# Binding a Strip of Aromatics and Acids: Nanobody Mutations on a Cupin Domain

The target is the (S)-ureidoglycine aminohydrolase cupin domain-containing protein from Bacteria. Its site poses a mixed chemical problem. Along one strand, acids and aromatics alternate: E32, F33, E34, W35, E36. Nearby lie more aromatic residues, W26, Y90 and F92, with the charged pair E41 and K88 among them. A binder has to cover greasy rings without burying charges that have no partner.

The binder is a nanobody, numbered here sequentially along its chain. It reaches the strip mostly with CDR1 and CDR3. Every structure and every change in binding described here comes from a computational model; none has been measured in a laboratory.

Target sequence: MPTVNDITVQKPTEREITHCQTWPIWTCGVSEFEWEYTQTEKCLIIEGRVTISDNPDSGQTVSFGPGDFVVLPDRLKCFWKVTEPVKKHYNFQ

Starting binder sequence: QVQLVESGGGLVQAGGSLRLSCAASGRLFRNLDIGWFRQAPGKERDIVAAIRALGGSTYYADSVKGRFTISRDNAKNTVYLQMNSLKPEDTAVYYCNANMPGYPFDLGLFSWGQGTQVTVSS

Predicted complex (target, then binder):
């Protein structure tokens, strides 16, 4: 089973940035929610800040913010904490 | 993680009413968007109604607008679909599904349950 260690956070290439502009936009205010992925999600973060954890109270975390290209793998069970309002392009594989 | 169980289906005469329940488990159910969908034999699964976690805004398919009402009781971790003025064409298996807040309601990103059968006789 994937963990937050299987999330990738990278600087996108110029080609990736251009491609991501064709993807729909998602926005989300400061909040938290749990999720289990049934498809891989790729994201280009435009604004905001997110911390994702395996457990709500402890464990490993991954954080990302503006300019990051993020891949959240299929079957990941996680907790999202949006700490600054997010705007991102997203695509489900 | 969130698990959803549909109930409340049954056989009803045309013009009657039913109330479907979508009971959820999970720590942060109140923060998820919830939709009701239905699938009649030989048809694709279609969205019927949905409710956003944030702000509680609702969506209804044209075929049910004015007859169906979706509501959310966060204290009971349950979303309801009140179905009034039922017609034979409402006959289907009804499913609920969840999405992370703010995504299109019809992405179908959560596992589908077994659903609850609604049969409307004339």
């Amino acid at each position: 089973m994937p963990t937050v260690n299987d999330i990738t956070v990278q600087k996108p290439t110029e080609r990736e940035i251009t491609h991501c502009q064709t993807w729909p936009i998602w926005t989300c205010g400061v909040s938290e929610f749990e999720w289990e992925y049934t498809q891989t999600e790729k994201c280009l973060i435009i604004e905001g800040r997110v911390t994702i954890s395996d457990n709500p109270d402890s464990g490993q975390t991954v954080s990302f913010g503006p300019g990051d290209f993020v891949v959240l793998p299929d079957r990941l069970k996680c907790f999202w904490k949006v700490t600054e309002p997010v705007k991102k392009h997203y695509n489900f594989q | 993680q969130v698990q959803l169980v549909e109930s409340g289906g049954g056989l009803v005469q045309a013009g009657g009413s039913l109330r479907l329940s979508c009971a959820a488990s999970g720590r942060l159910f109140r923060n998820l968007d919830i939709g009701w969908f239905r699938q009649a034999p030989g048809k694709e699964r279609d969205i019927v109604a949905a409710i956003r976690a944030l702000g509680g805004s609702t969506y209804y398919a044209d075929s049910v607008k004015g007859r169906f009402t979706i509501s959310r009781d966060n204290a009971k971790n349950t979303v309801y679909l009140q179905m009034n003025s039922l017609k034979p064409e409402d006959t289907a298996v009804y499913y609920c599904n969840a999405n992370m807040p703010g995504y299109p309601f019809d992405l179908g990103l959560f596992s589908w349950g077994q659903g609850t059968q609604v049969t409307v006789s004339s």

In the starting design, the binder's Y103 packs among the target's W26, Y90 and F92 and hydrogen-bonds to E41 and K88. The binder's L28, L32 and M100 lie against the strip, and its R27 forms a salt bridge with the target's D57.

## N31->S

Q: N31 sits in CDR1. Its side chain hydrogen-bonds to the backbone of the target's E32, and it also packs against F33. What does the mutation N31->S do?

A: It is predicted to improve binding, so S31 is carried forward. The binder shifts on the target, and the S31 side chain now hydrogen-bonds to the backbone of E34. The binder's P101 gains contact with W35, while R27 loses its salt bridge with D57, and V2 and L28 lose their contacts with E34 and E32. Serine is smaller than asparagine but still polar, which may let it keep a hydrogen bond in the shifted pose.

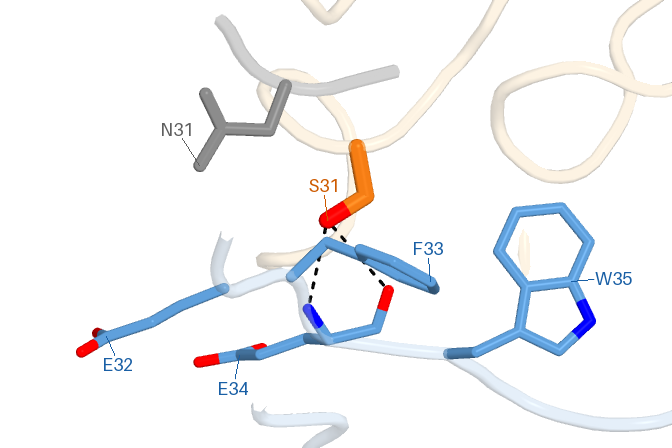
Close-up of N31->S with the target's E32, F33, E34 and W35; the old side chain is gray, the new one orange and the target's residues blue. Only one of the repeated predictions is pictured each time, with dashes for its possible hydrogen bonds; the description keeps to bonds found in a majority of the models.

## G55->D + M100->P

Q: G55, in CDR2, has no steady contact with the target. M100, in CDR3, lies across the target's F33, W35, Y37 and W80. How does the mutant with both changes compare?

A: Predicted binding is stronger, and D55 and P100 both join the best design so far. Yet the contacts shrink: P100 touches only W35, D55 touches nothing steadily, and L109 loses its backbone hydrogen bond to T38. S31 does gain contact with W35. Proline is stiffer than methionine, which may help hold the loop in place, but the two mutations came together and neither can be given the credit.

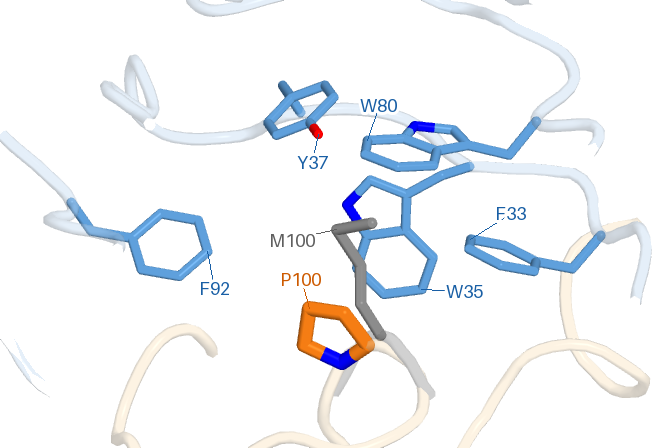
Close-up of M100->P with the target's F33, W35, Y37, W80 and F92.

## P104->A

Q: P104 is in CDR3, next to the important Y103, and makes only slight contact with the target's Y90. What follows from trimming it to alanine?

A: Predicted affinity falls sharply, and P104 stays. A104 has no steady contact with the target. R27 gains a salt bridge with E36, and L109 loses its contact with Q39. These small changes do not account for so large a drop. Alanine is more flexible than proline, so a looser loop is one possible reason.

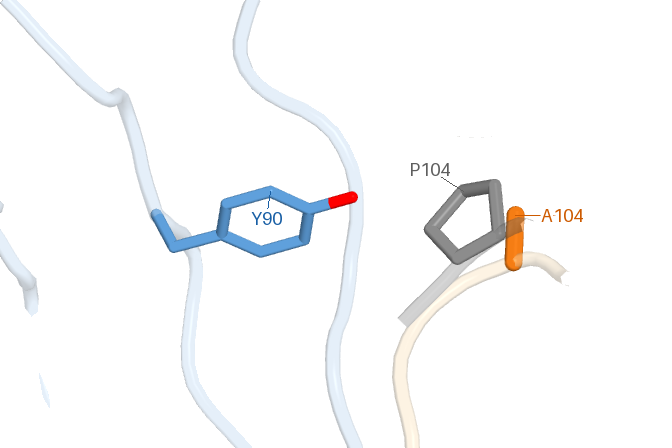
Close-up of P104->A with the target's Y90.

## L28->I + R52->S + F110->T

Q: L28, in CDR1, now packs against the target's E34, W35 and E36. R52, in CDR2, has no steady contact, and F110, in CDR3, packs on W35. Where does changing all three leave the design?

A: Level with the best design so far, in the prediction, so none of the three is kept. I28 holds the same three contacts as leucine did, S52 still touches nothing steadily, and T110 only grazes W35. Q1 gains a backbone hydrogen bond to E36, and S31 trades W35 for F33 and E34. Gains and losses may simply offset each other.

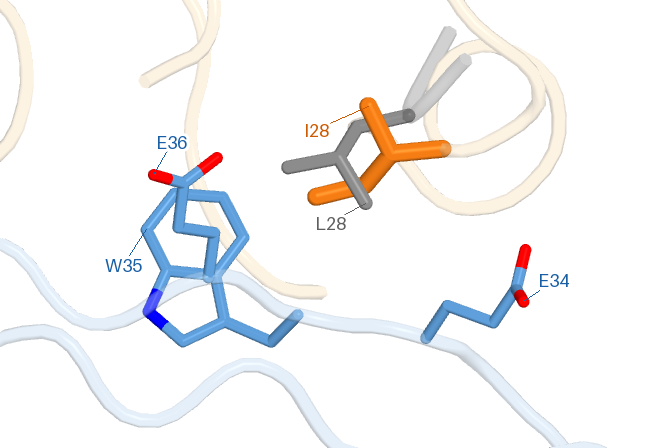
Close-up of L28->I with the target's E34, W35 and E36.

## P100->V + Y103->E + F110->L

Q: In CDR3, P100 and F110 both pack on the target's W35. Y103 packs against W26, Y90 and F92 and hydrogen-bonds to E41 and K88. What becomes of binding when all three change?

A: This mutant comes out far behind in the prediction, and the best design so far is unchanged. The model finds no pose it can trust, so there are no new contacts to read. Y103->E may contribute, since it replaces an aromatic ring with a negative charge near the acid E41, but the mutations are not separated here.

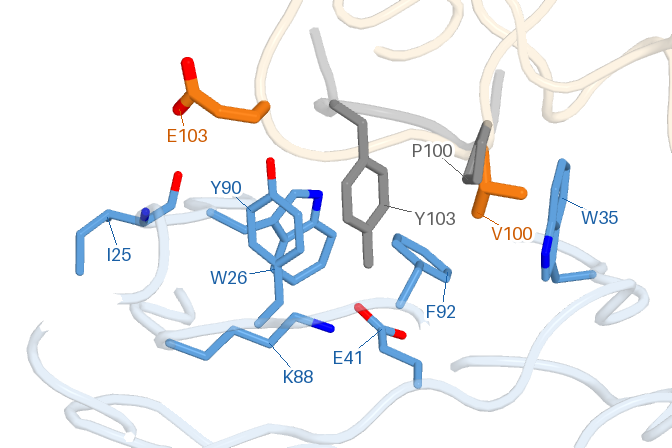
Close-up of Y103->E and P100->V, with the mutant laid onto the earlier design's pose, and the target's I25, W26, W35, E41, K88, Y90 and F92.

## L28->W + N99->G + P100->V

Q: L28 rests on the target's E34, W35 and E36. In CDR3, N99 makes slight contact with W35, and P100 packs on the same tryptophan. Can this trio be replaced together?

A: The combination is predicted to impair binding severely, and all three original residues remain. Again no reliable pose emerges. Tryptophan is much bulkier than leucine and may not fit at position 28, though the other two mutations could share the blame.

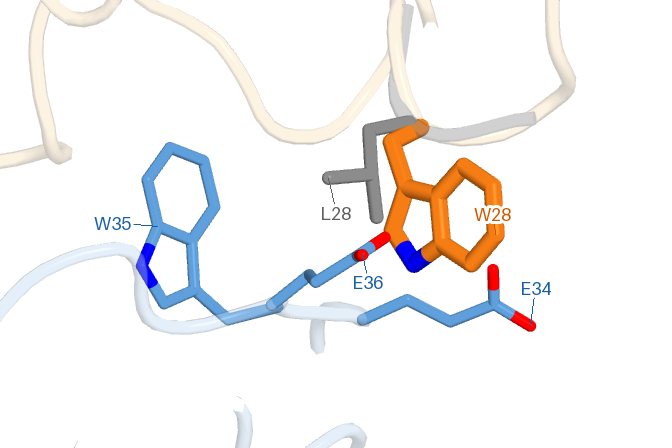
Close-up of L28->W, with the mutant laid onto the earlier design's pose, and the target's E34, W35 and E36.

## L28->I + F110->T

Q: Here L28, on the target's E34, W35 and E36, and F110, on W35, change while R52 stays. Does the pair behave like the earlier trio?

A: No: predicted binding is weaker than for the best design so far, and neither mutation is kept. I28 now touches only E34, while T110 still packs on W35. Q1 gains its backbone hydrogen bond to E36, but L54 loses F33. The only difference from the earlier trio is R52, so in this setting S52 appears to help in the prediction, although it makes no steady contact that would explain why.

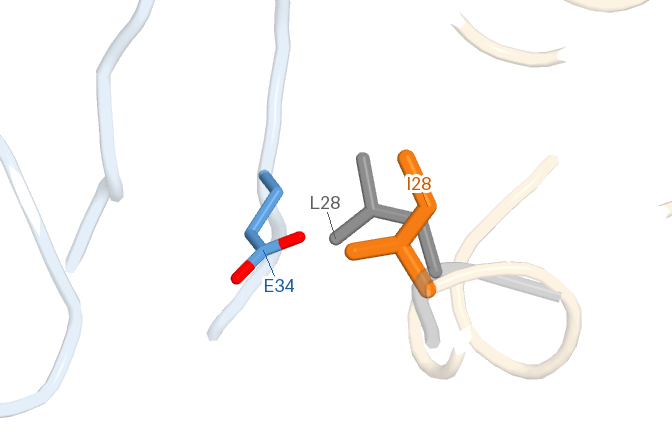
Close-up of L28->I, with the old binder laid onto the new pose, and the target's E34.

## F110->T

Q: F110 sits in CDR3 with its ring packed on the target's W35. What does the mutation to threonine do by itself?

A: It is predicted to diminish binding, and F110 stays. T110 has no steady contact with the target, S31 also loses W35, and L109 loses Q39. Threonine is smaller and more polar than phenylalanine, so it probably offers W35 less greasy surface in this background.

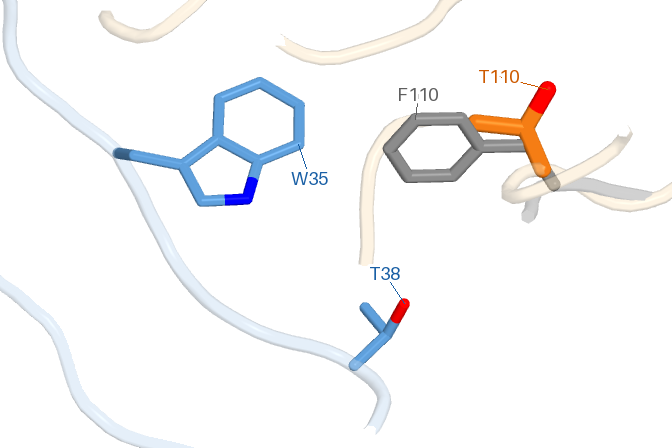
Close-up of F110->T with the target's W35 and T38.

## R27->N + L54->M + L107->V

Q: R27, in CDR1, forms a salt bridge with the target's E34. L54, in CDR2, packs on F33, and L107, in CDR3, packs on F92. How well does the design tolerate changing all three?

A: Poorly: predicted affinity falls by a wide margin, and the three residues are retained. The model cannot place this mutant with confidence. Asparagine carries no charge and cannot form R27's salt bridge, which may matter, but the swaps at L54 and L107 cannot be ruled out as causes.

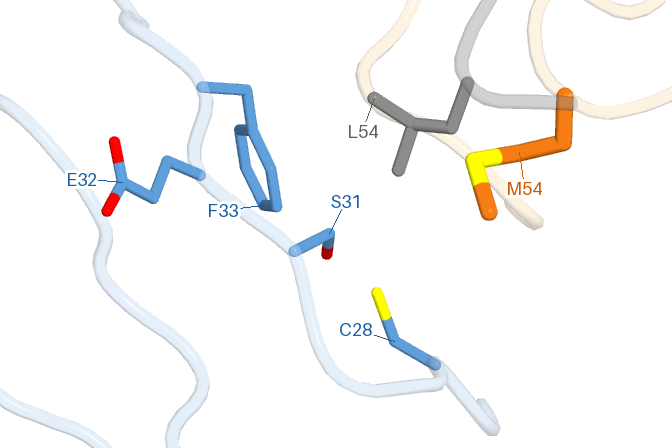
Close-up of L54->M with the target's C28, S31, E32 and F33.

## N99->D

Q: N99, in CDR3, makes only slight contact with the target's W35. What does turning it into an acid change?

A: The mutant comes out behind in the prediction, so N99 stays. D99 has the same slight contact with W35, and the one listed loss is L28's contact with E36. The added negative charge may be unwelcome on a site already rich in acids.

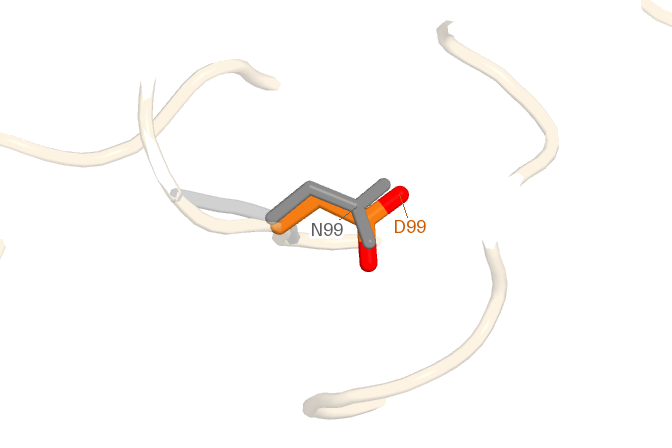
Close-up of N99->D, with no target residue close enough to be drawn.

## L28->R

Q: L28 packs against the target's E34, W35 and E36. With two acids so close, how does a positive charge do here?

A: Predicted binding is far weaker, and L28 is kept. No dependable pose is found, so it is unknown whether R28 would meet either acid. Arginine is charged where leucine is greasy, and losing that greasy surface beside W35 may cost more than any attraction to the acids returns.

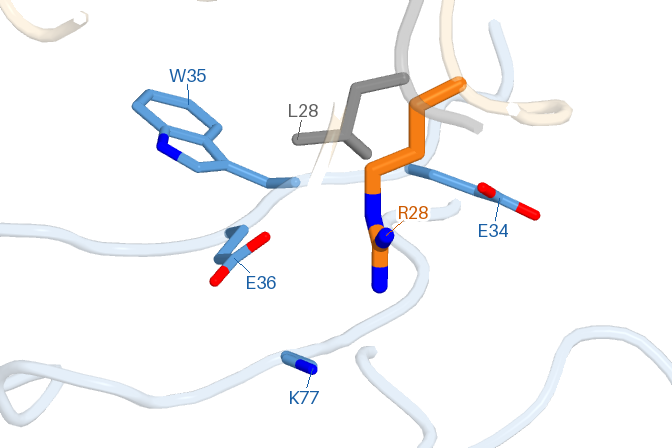
Close-up of L28->R with the target's E34, W35, E36 and K77.

## L28->I + D106->G

Q: L28 keeps its place on the target's E34, W35 and E36, while D106, in CDR3, has no steady contact. What does changing both bring?

A: A large predicted loss of binding; the best design so far stands. I28 makes a backbone hydrogen bond to E34 and packs on it, but loses W35 and E36. G106 still touches nothing steadily, and Q1 gains a backbone hydrogen bond to E36. Less cover over W35 may be part of the cost, but the contacts do not explain its size.

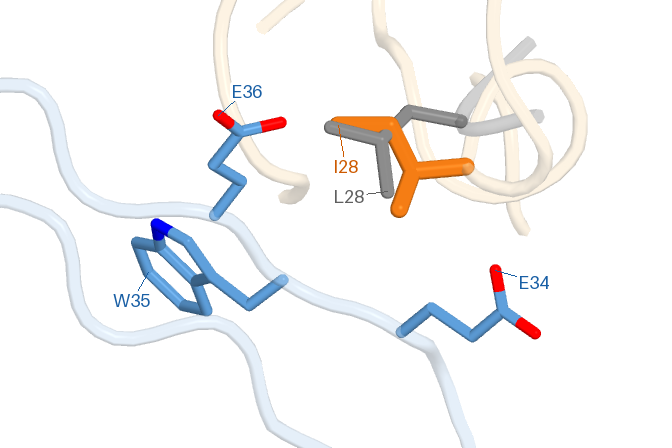
Close-up of L28->I with the target's E34, W35 and E36.

## P100->D + Y103->K + L107->E

Q: These three CDR3 residues face the target's rings: P100 on W35, Y103 on W26, Y90 and F92 with hydrogen bonds to E41 and K88, and L107 on F92. What if all three become charged?

A: The mutant is predicted to impair binding heavily, and none of the changes is kept. No trustworthy pose results. Charged side chains are poor partners for a greasy, aromatic surface, which probably counts against the set as a whole.

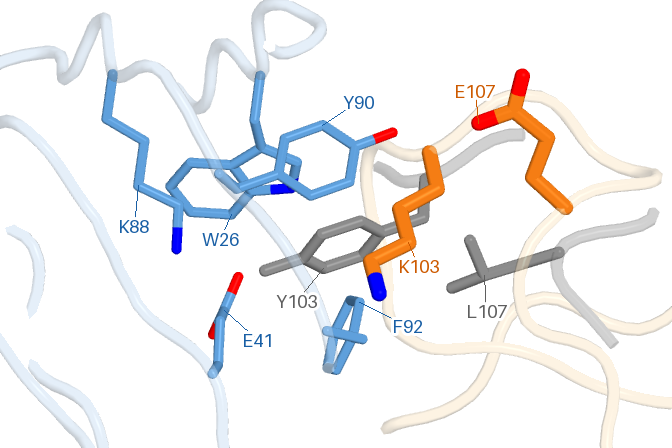
Close-up of Y103->K and L107->E, with the mutant laid onto the earlier design's pose, and the target's W26, E41, K88, Y90 and F92.

## L54->W

Q: L54, in CDR2, packs on the target's F33. Does a large aromatic residue do the job as well?

A: It does not: predicted affinity drops steeply, and L54 remains. The model offers no confident placement for the mutant. Tryptophan is still greasy, so size is the likelier problem.

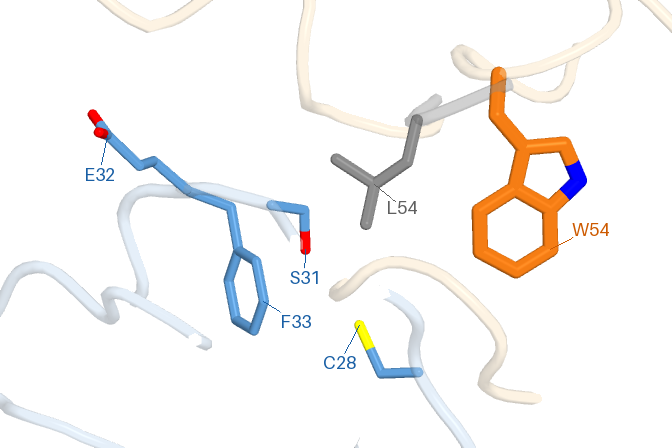
Close-up of L54->W with the target's C28, S31, E32 and F33.

## L32->A + L54->F + P101->R

Q: L32, in CDR1, packs on the target's W35, and L54 packs on F33. P101, in CDR3, touches F33 and W35 and makes a backbone hydrogen bond to W26. What does replacing all three do?

A: It is predicted to diminish binding greatly, and all three stay. Once more there is no pose to rely on. Alanine offers W35 less greasy surface than leucine, and arginine puts a charge where proline met two rings; either could contribute, as could L54->F.

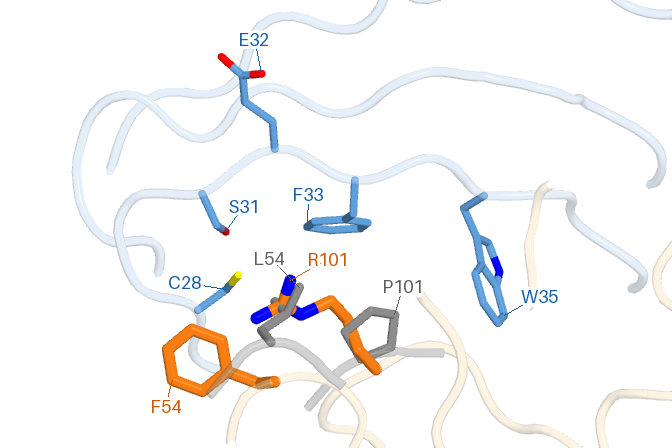
Close-up of P101->R and L54->F with the target's C28, S31, E32, F33 and W35.

## L28->I + D106->G + F110->T

Q: L28 packs on the target's E34, W35 and E36, F110 packs on W35, and D106 has no steady contact. All three have changed before, but never together. How does the full set fare?

A: It is predicted to boost binding, and I28, G106 and T110 all enter the best design so far. I28 packs on E34 and W35, T110 only grazes W35, and G106 makes no steady contact. Q1 gains a backbone hydrogen bond to E36, and S31 swaps W35 for F33 and E34. Both pairs tested earlier, each lacking one of these mutations, fell behind, so the benefit seems to depend on the combination. The contacts do not show why.

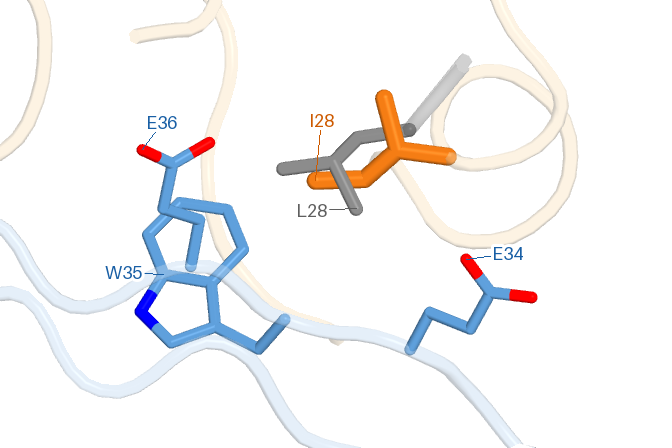
Close-up of L28->I with the target's E34, W35 and E36.

## I28->L

Q: I28 now packs on the target's E34 and W35. With G106 and T110 in place, what happens if position 28 returns to leucine?

A: Predicted binding is weaker, and I28 stays. L28 touches the same two target residues, so the contacts do not explain the difference. The two side chains are equally greasy but differ in shape, which may matter here.

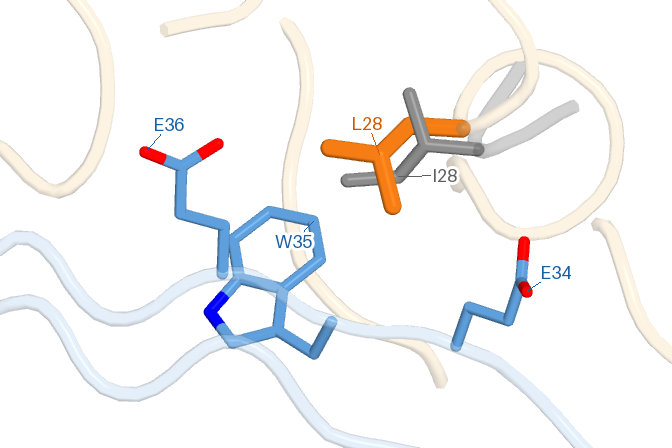
Close-up of I28->L with the target's E34, W35 and E36.

## The best design overall

The best design is therefore the one carrying N31->S, G55->D, M100->P, L28->I, D106->G and F110->T. Its predicted binding is far stronger than that of the starting design, though the model is only moderately confident in the interface.

Final binder sequence: QVQLVESGGGLVQAGGSLRLSCAASGRIFRSLDIGWFRQAPGKERDIVAAIRALDGSTYYADSVKGRFTISRDNAKNTVYLQMNSLKPEDTAVYYCNANPPGYPFGLGLTSWGQGTQVTVSS

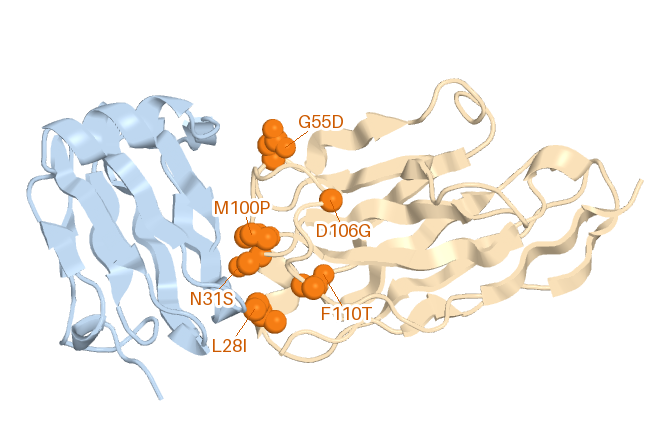
The whole final complex, with the target pale blue, the binder pale orange, and the side chains that differ from the start shown as orange spheres.

## What this target wants from a binder

The predictions favor greasy, well-fitted side chains over the target's rings, with polar groups only where they find partners. In CDR1, position 28 wants a medium-sized aliphatic residue beside E34 and W35. Arginine fares badly there, and isoleucine beats leucine only once G106 and T110 are present. Serine suits position 31, where it hydrogen-bonds to the backbone of E34. R27 offers a positive charge to E34, and L32 covers W35; both are worth keeping, though they were changed only within groups.

In CDR2, leucine at 54 suits F33, and tryptophan is strongly disfavored. In CDR3, Y103 combines an aromatic ring with hydrogen bonds to E41 and K88. The mutants that replaced it with a charge did badly, but always alongside other changes. The same doubt applies to P101 and L107, which meet F33 and F92. P104 matters more than its slight contact suggests, and N99 is better left uncharged. Proline at 100 belongs to a favored pair, so its own share is unknown.

Avoid placing charges against the rings, adding acids near the strip, or forcing bulk into positions 28 and 54, though the evidence against bulk at 28 comes from a group. Finally, test mutations in combination: threonine at 110 looks harmful alone, yet belongs to the best design when I28 and G106 accompany it.